The target is prefoldin subunit beta from Archaea, and the binder is an antibody Fv with two chains, VH and VL, each numbered sequentially from its first residue.

Target sequence: MATMDKRQQFSGMVQEHQAITQQIAALQGQLSELEATVDYVKSQPEDRAIYRNAGAVLVEVDDRASLQNDLKSTIERVSLALERYVTRENEIKSAYETLAKELEGSK

Starting design, VH and VL: VH: QVQLQQSGAELVKPGASVKLSCKASGYFFTEYYMHWVKQRPGQGLEWIGEIYPGDGDTNYNQIFEGKATLTVDKSSTTAYLQLSSLTSEDSAVYYCARRDPHTNAMDYWGQGTSVTVSS VL: DIVMTQSPSSLTVTAGEKVTMTCKSSQSLEGEWRRRRRRTWYQQIPGQPPKLLIYWGKLRQSGVPDRFTGSGSGTDFTLTISSVQAEDLAVYYCQNAGNGGYTFGVGTKLELK

Predicted starting complex, target first:
Amino acid sequence: MATMDKRQQFSGMVQEHQAITQQIAALQGQLSELEATVDYVKSQPEDRAIYRNAGAVLVEVDDRASLQNDLKSTIERVSLALERYVTRENEIKSAYETLAKELEGSK
Amino acid sequence: QVQLQQSGAELVKPGASVKLSCKASGYFFTEYYMHWVKQRPGQGLEWIGEIYPGDGDTNYNQIFEGKATLTVDKSSTTAYLQLSSLTSEDSAVYYCARRDPHTNAMDYWGQGTSVTVSS
Amino acid sequence: DIVMTQSPSSLTVTAGEKVTMTCKSSQSLEGEWRRRRRRTWYQQIPGQPPKLLIYWGKLRQSGVPDRFTGSGSGTDFTLTISSVQAEDLAVYYCQNAGNGGYTFGVGTKLELK
């Protein structure tokens, strides 16, 4: 009974950890794309038209400085979210590693 | 509780080889990188290399290529550092350290193994 | 090839003082969030193995007191101890983790008067 309780607890921790690692990967990909976008916009000639998605259409950006500020703000917001997920992942992994050792060390 | 238990001190002669071990327990050995770090007396930390036990892939600091060889034994959850052609410059404490690929940090370290090369 | 410059090499302070130490890494072509995730700090108390303090530039490892703060921008990053205590006597190492390797700074030795 106690061993079954710890196994159920461990399974739940593994499932939460898997969900968190998937979210971490998604946010890392989003940040990479956003930072590449910032660099790409910076590299465009001043007179080049730049477009952004607006649902089913592309809309011309009328103010590059505003776009750059919006991108950097989004990067910071996503970065803060990523930090929260990584912190939680680190907390969960310590807990399930402890429980895994207890299950291995049962005599 | 994560533990990295390293093998005991070595007193060896110049020109010899030595193989140090790092026994890992309390975690899933193949999910984390294992690193080796050298520290000469009174000096800083010097990264030797890493190995991923999941596939055995290695990456070395260039200055240790030809000097250091990293291997693992998954069945015993043990990592090894082999040092060849020993000189007095190899006298140091050698640490193993686990790195979590998510935090990208060496979060657990072994107690260190002292290697003394004397003629 | 990543070169790490850590300064100062030593600090001597009175308990309760605020200290700051700095690392600079050589050039990187990557974005700031990737640089941030490489900025790592370790503490080594004499006679002990190193211990992780800070990862991802500012995130404290479990069990690390709030007085330890990491920060940085670009290739420069800092560790600040807001009120130094006696148990903080150690050498502190920065690291640029995973940019071609896992190179450590040379260390900053913290001594108490």

The structures described here were modelled, and whether a variant counted as better or worse was decided by computed predictions about its interface, not by measured affinities.

### Variant 1: VH H102K, VL S62A

The first variant carried two changes. VH H102, in CDR-H3, packed against target T21 and E89 and hydrogen-bonded to E89. VL S62, in CDR-L2, had no steady contact with the target.

For the H102K and S62A variant, the interface with the target was predicted to bind better than that of the starting design, so both changes were carried forward. K102 now formed a salt bridge with target E89, and the backbone of A62 hydrogen-bonded to target N90. A likely reason is that lysine's positive charge suits the acidic E89, although the two changes were not tested apart.

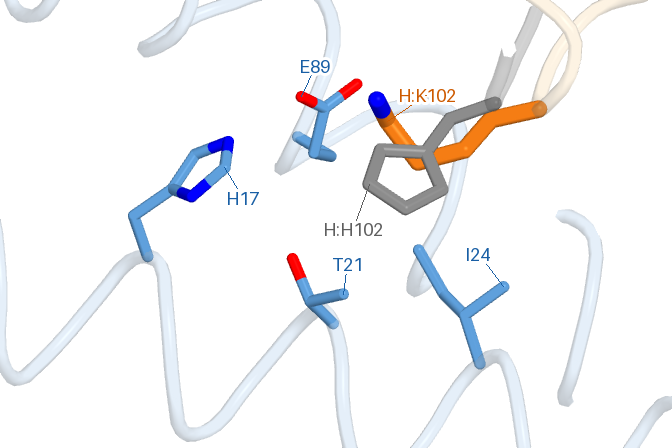
Close-up of VH H102K, with the old side chain in gray, the new one in orange and target residues H17, T21, I24 and E89 in blue. Throughout, dashed lines are the polar contacts of just the one model drawn; only those that persist from model to model count as bonds in the text.

### Variant 2: VH D107F, VL W56V, VL L59K

Three changes came together here. VH D107, in CDR-H3, formed a salt bridge with target K93. In CDR-L2, VL W56 packed against target L82, E83 and V86, and VL L59 packed against E83.

This combination was a large predicted loss for binding, and the best design so far stayed in place. The model did not settle on a trustworthy pose, so no new contacts can be read from it. Phenylalanine cannot pair with the charge of K93, and valine offers much less surface than tryptophan; either could have contributed, but the variant does not separate them.

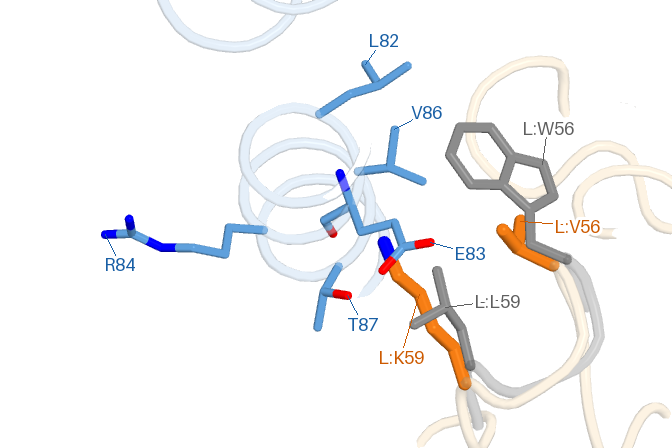
Close-up of VL W56V and L59K, with the variant laid onto the earlier design's pose and target residues L82, E83, R84, V86 and T87 drawn.

### Variant 3: VH F28L, VL A62G

VH F28, in CDR-H1, packed against target A100. VL A62, in CDR-L2, made its backbone hydrogen bond to target N90. This variant shortened both side chains, to leucine and glycine.

The complex formed by the target and the binder bearing F28L and A62G was likely looser than with the best design so far, which was kept. The pose shifted, and neither new residue held a steady contact. VH Y32 and R98 also lost their polar contacts with target E97. Leucine lacks the aromatic ring of phenylalanine, which may have weakened the CDR-H1 contact, but A62G could share the blame.

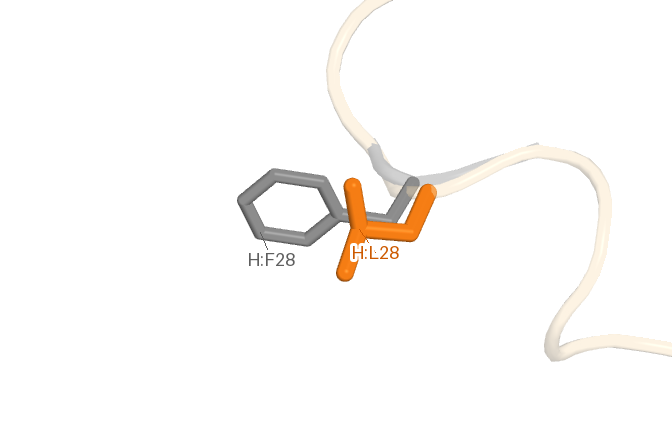
Close-up of VH F28L, with the old binder laid onto the new pose; no target residue lies close enough to be drawn.

### Variant 4: VH Y108E

This was a single change. VH Y108 sits near the end of CDR-H3, where it made only a marginal contact with target S94.

Our calculations indicated that Y108E favored complex formation with the target, and it joined the best design so far. E108 itself made no steady contact. The one recorded gain lay elsewhere, where VL A62 now packed against target N90. The contacts therefore do not explain the improvement; they show only that the tyrosine was not needed here.

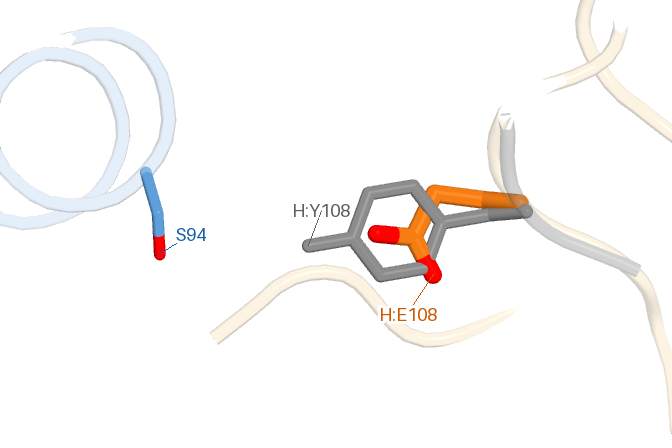
Close-up of VH Y108E, with target residue S94 drawn.

### Variant 5: VH D107E, VL K58S

VH D107 still held its salt bridge with target K93. VL K58, in CDR-L2, formed a salt bridge with target E83. The variant replaced the aspartate with the longer glutamate, and the lysine with a small, uncharged serine.

Assessed together, D107E and K58S gave a binder predicted to underperform the best design so far by a wide margin, and neither was kept. E107 preserved the salt bridge with K93, but S58 touched nothing steadily. VL Y55 also lost its packing against target V86 and N90, and VL R34 its salt bridge with E35. Losing the positive charge opposite E83 probably hurt, though D107E cannot be cleared.

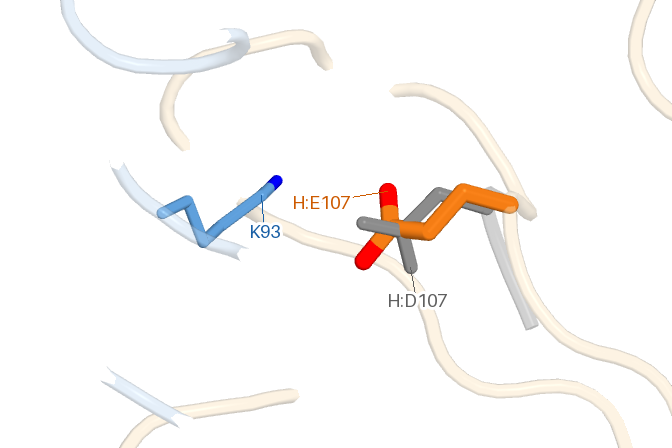
Close-up of VH D107E in the variant that also carried VL K58S, with target residue K93 drawn.

### Variant 6: VH P53S, VH D107E, VL K58S

The same pair of changes returned with a third, P53S. VH P53, in CDR-H2, had no steady target contact, while D107 and VL K58 held their salt bridges with target K93 and E83.

For this triple variant, the interface with the target was predicted to bind worse than that of the best design so far, which again stood. S53 made no contact, E107 kept its bridge to K93, and S58 lost the one to E83. The predicted loss was smaller than for the pair without P53S, but nothing at position 53 explains the difference. The missing lysine charge remains a plausible part of the cause.

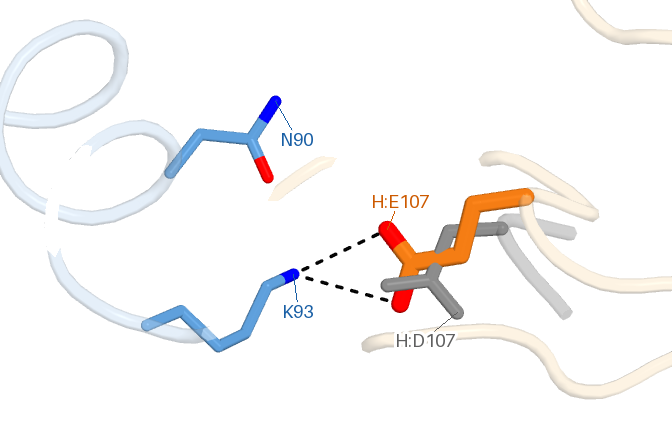
Close-up of VH D107E in the variant that also carried VH P53S and VL K58S, with target residues N90 and K93 drawn.

### Variant 7: VH D57N, VH D107E

Here D107E appeared with VL K58 left intact. Its partner, D57N, replaced an acidic CDR-H2 residue that had no steady target contact.

The D57N and D107E combination was a predicted loss for binding, and the best design so far did not change. N57 touched nothing steadily, and E107 again paired with target K93. On the light chain, Y55 lost its packing against V86 and N90, and the backbone hydrogen bond from A62 to N90 disappeared. One inference is that glutamate's extra length fits less well than aspartate even though the charge is the same, but D107E was never tried alone.

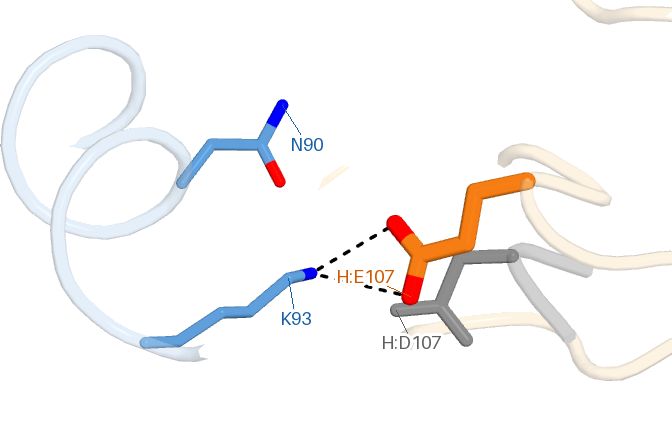
Close-up of VH D107E in the variant that also carried VH D57N, with target residues N90 and K93 drawn.

### Variant 8: VH Y52D

VH Y52, in CDR-H2, had no steady contact with the target. The single change to aspartate replaced a large aromatic side chain with a small acidic one.

The complex formed by the target and the binder bearing Y52D was likely no different from that of the best design so far, and the change was not carried forward. D52 made no steady contact either. The likely reason is simple: this side chain sits away from the target in the model.

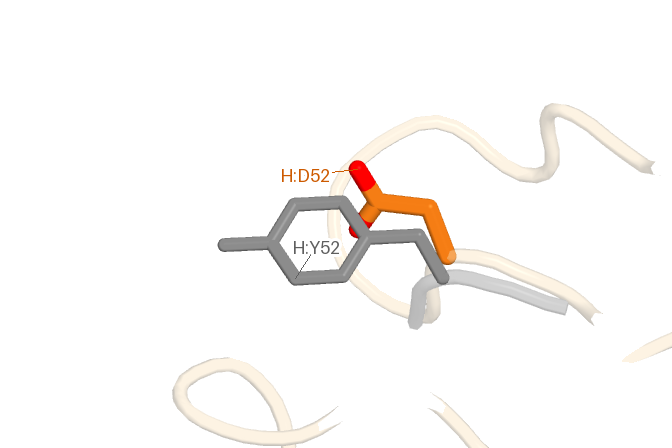
Close-up of VH Y52D; no target residue lies close enough to be drawn.

### Variant 9: VH A105T, VL G57V, VL G98S

All three changes fell at positions without steady target contacts: VH A105 in CDR-H3, VL G57 in CDR-L2 and VL G98 in CDR-L3.

Our calculations indicated that A105T, G57V and G98S together favored complex formation with the target, and all three were carried forward. None of the new side chains touched the target steadily. Elsewhere, VH T103 began to pack against target V86, while VL Y55 lost its packing against V86 and N90. The contacts do not account for the gain or show which change mattered.

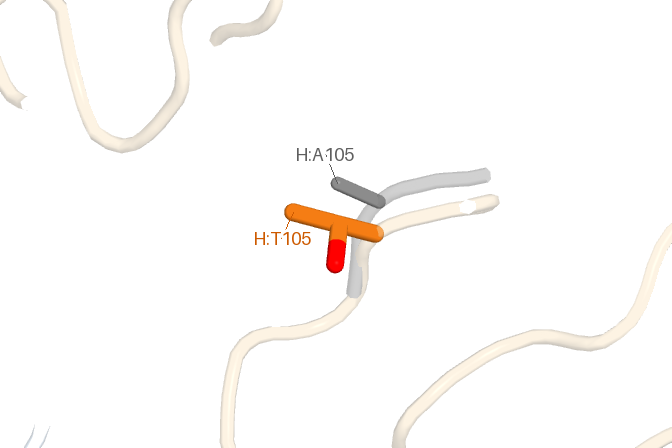
Close-up of VH A105T; no target residue lies close enough to be drawn.

### Variant 10: VH K102W, VL A62F

By now VH K102 packed against target I24 and E89, formed a salt bridge with E89 and made a backbone hydrogen bond to Q28. VL A62 packed against target N90 and hydrogen-bonded to it through its backbone. Both residues became large aromatics.

Assessed with K102W and A62F, the binder was predicted to underperform the best design so far severely, and the changes were dropped. The binder took up a different pose, with W102 packed against target H17, I92, K93 and Y96, and F62 without a steady contact. Tryptophan cannot replace lysine's charge opposite E89, and the added bulk at either position may have displaced the binder.

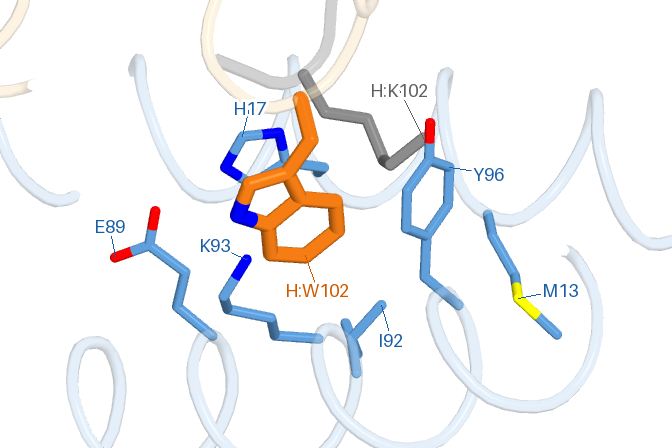
Close-up of VH K102W, with the old binder laid onto the new pose and target residues M13, H17, E89, I92, K93 and Y96 drawn.

### Variant 11: VL L59V

VL L59, in CDR-L2, packed against target E83. This single change trimmed it to valine, which is also hydrophobic but smaller.

For the L59V variant, the interface with the target was predicted to bind far worse than that of the best design so far, which was retained. No reliable pose emerged, so the new contacts are unknown. Valine's smaller surface may fill the site less well, but that alone hardly explains so large an effect.

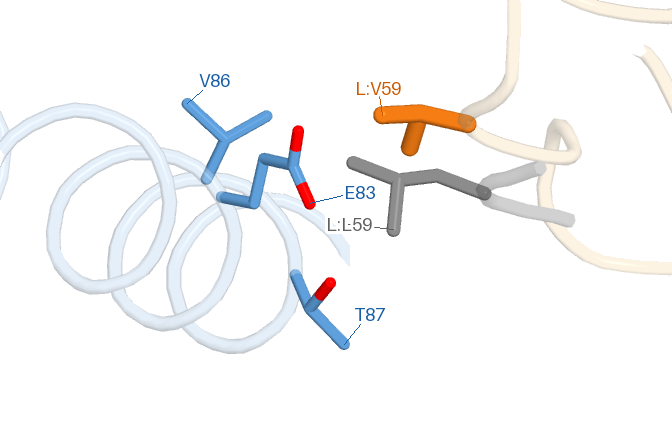
Close-up of VL L59V, with target residues E83, V86 and T87 drawn.

### Variant 12: VH E31G, VH K102Y, VL N99D

VH K102 held its contacts with target I24, Q28 and E89. VH E31, in CDR-H1, and VL N99, in CDR-L3, had no steady target contacts.

Together, E31G, K102Y and N99D were a large predicted loss for binding, and the best design so far remained. Y102 still packed against target T21, I24 and E89, but the salt bridge and the backbone hydrogen bond were gone. The pose shifted, and VH F28 and T103 lost their packing. The missing charge opposite E89 is a reasonable suspect, though the other changes were not ruled out.

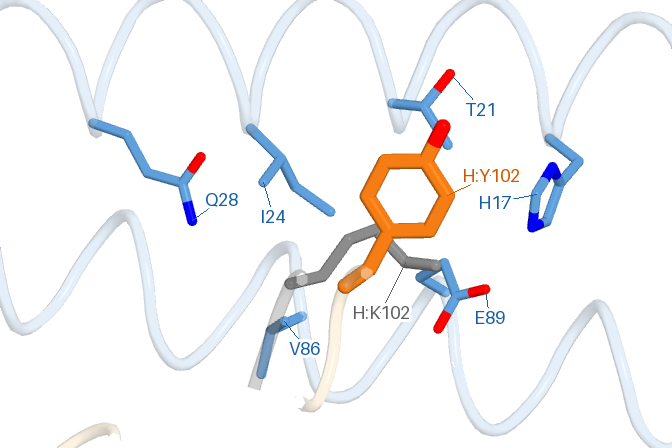
Close-up of VH K102Y, with target residues H17, T21, I24, Q28, V86 and E89 drawn.

### Variant 13: VH D107K

This single change reversed the charge of VH D107, the CDR-H3 residue in a salt bridge with target K93.

The complex formed by the target and the binder bearing D107K was likely much looser than with the best design so far, and the change was rejected. K107 now sat near K93 with the same charge. In CDR-H1, Y27, F28 and Y32 lost their contacts with target E97 and A100. Repulsion between the two lysines is the probable reason.

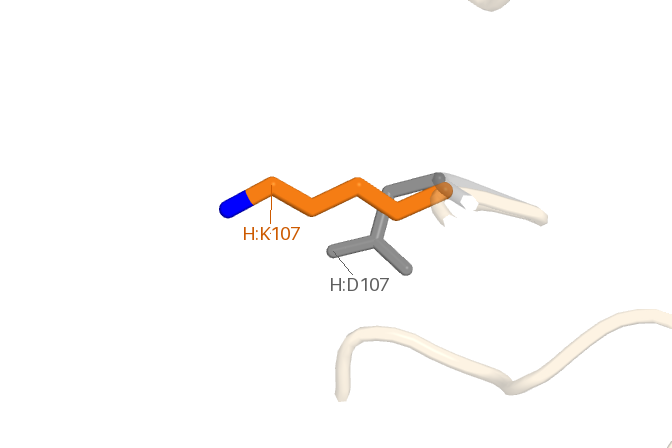
Close-up of VH D107K, with the old binder laid onto the new pose; no target residue lies close enough to be drawn.

### Variant 14: VH Y27N, VH K102N, VL Q61H

VH Y27, in CDR-H1, packed against target E97. VH K102 held its contacts with I24, Q28 and E89, and VL Q61, in CDR-L2, hydrogen-bonded to target N90.

Our calculations indicated that this trio disfavored complex formation with the target, so the best design so far was kept. N102 made hydrogen bonds to T21 and E89 and kept the backbone one to Q28, while H61 still bonded to N90. N27 made only slight contacts. Asparagine is polar but uncharged, so losing the salt bridge with E89 may have cost more than the new hydrogen bonds returned; Y27N may also have contributed.

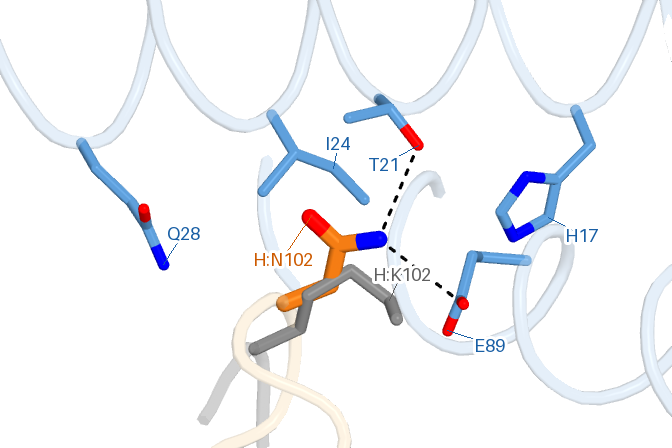
Close-up of VH K102N, with target residues H17, T21, I24, Q28 and E89 drawn.

### Variant 15: VH D100Q

VH D100, in CDR-H3, formed a salt bridge with target K93 while lying close to the like-charged E89. This single change kept a polar side chain but removed its charge.

Assessed with D100Q, the binder was predicted to underperform the best design so far by a wide margin, and D100 was retained. Q100 had no steady contact, and the CDR-H1 contacts of Y27, F28 and Y32 with target E97 and A100 were lost. The salt bridge with K93 was probably worth more than any relief from the nearby E89.

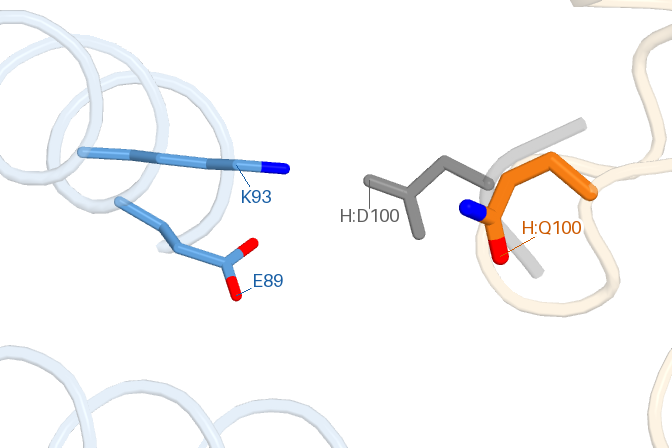
Close-up of VH D100Q, with target residues E89 and K93 drawn.

### The final design

The overall best was the design reached with variant 9. It carries VH H102K, A105T and Y108E with VL G57V, S62A and G98S, and it was predicted to bind far better than the starting design.

Final design, VH and VL: VH: QVQLQQSGAELVKPGASVKLSCKASGYFFTEYYMHWVKQRPGQGLEWIGEIYPGDGDTNYNQIFEGKATLTVDKSSTTAYLQLSSLTSEDSAVYYCARRDPKTNTMDEWGQGTSVTVSS VL: DIVMTQSPSSLTVTAGEKVTMTCKSSQSLEGEWRRRRRRTWYQQIPGQPPKLLIYWVKLRQAGVPDRFTGSGSGTDFTLTISSVQAEDLAVYYCQNASNGGYTFGVGTKLELK

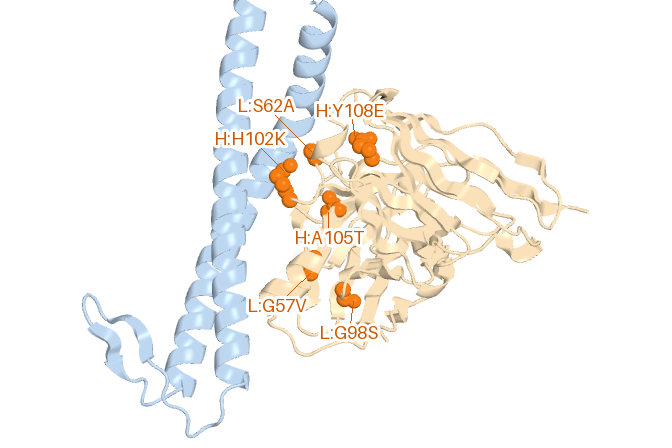
The whole final complex, with the target in pale blue, the binder in pale orange and the side chains that differ from the start shown as orange spheres.

### What this target wants from a binder

The predictions favor a binder that matches the charges on the target's helices. The clearest lesson concerns target K93, which calls for acidic side chains at VH 100 and 107. Removing the charge at 100 or reversing it at 107 was each predicted to be very costly on its own. Aspartate looks preferable to glutamate at 107, but glutamate was only tried alongside other changes.

Next to K93 lies target E89, which favors lysine at VH 102. Tryptophan, tyrosine and asparagine all fared worse there, though always in company. On the light chain, lysine at VL 58 suits target E83, again with some doubt because its loss was never isolated.

Hydrophobic contacts matter too. Leucine at VL 59 should be kept, since even valine was predicted to be very damaging. The combined variants more tentatively support tryptophan at VL 56, phenylalanine at VH 28 and a small alanine at VL 62.

Positions away from the target are less predictable. VH 52 tolerated aspartate, while Y108E and the variant 9 trio brought predicted gains that their contacts do not explain. What to avoid is clearer: positive charge facing K93, loss of the charges that pair with K93 and E89, and trimming of the hydrophobic residues in CDR-L2.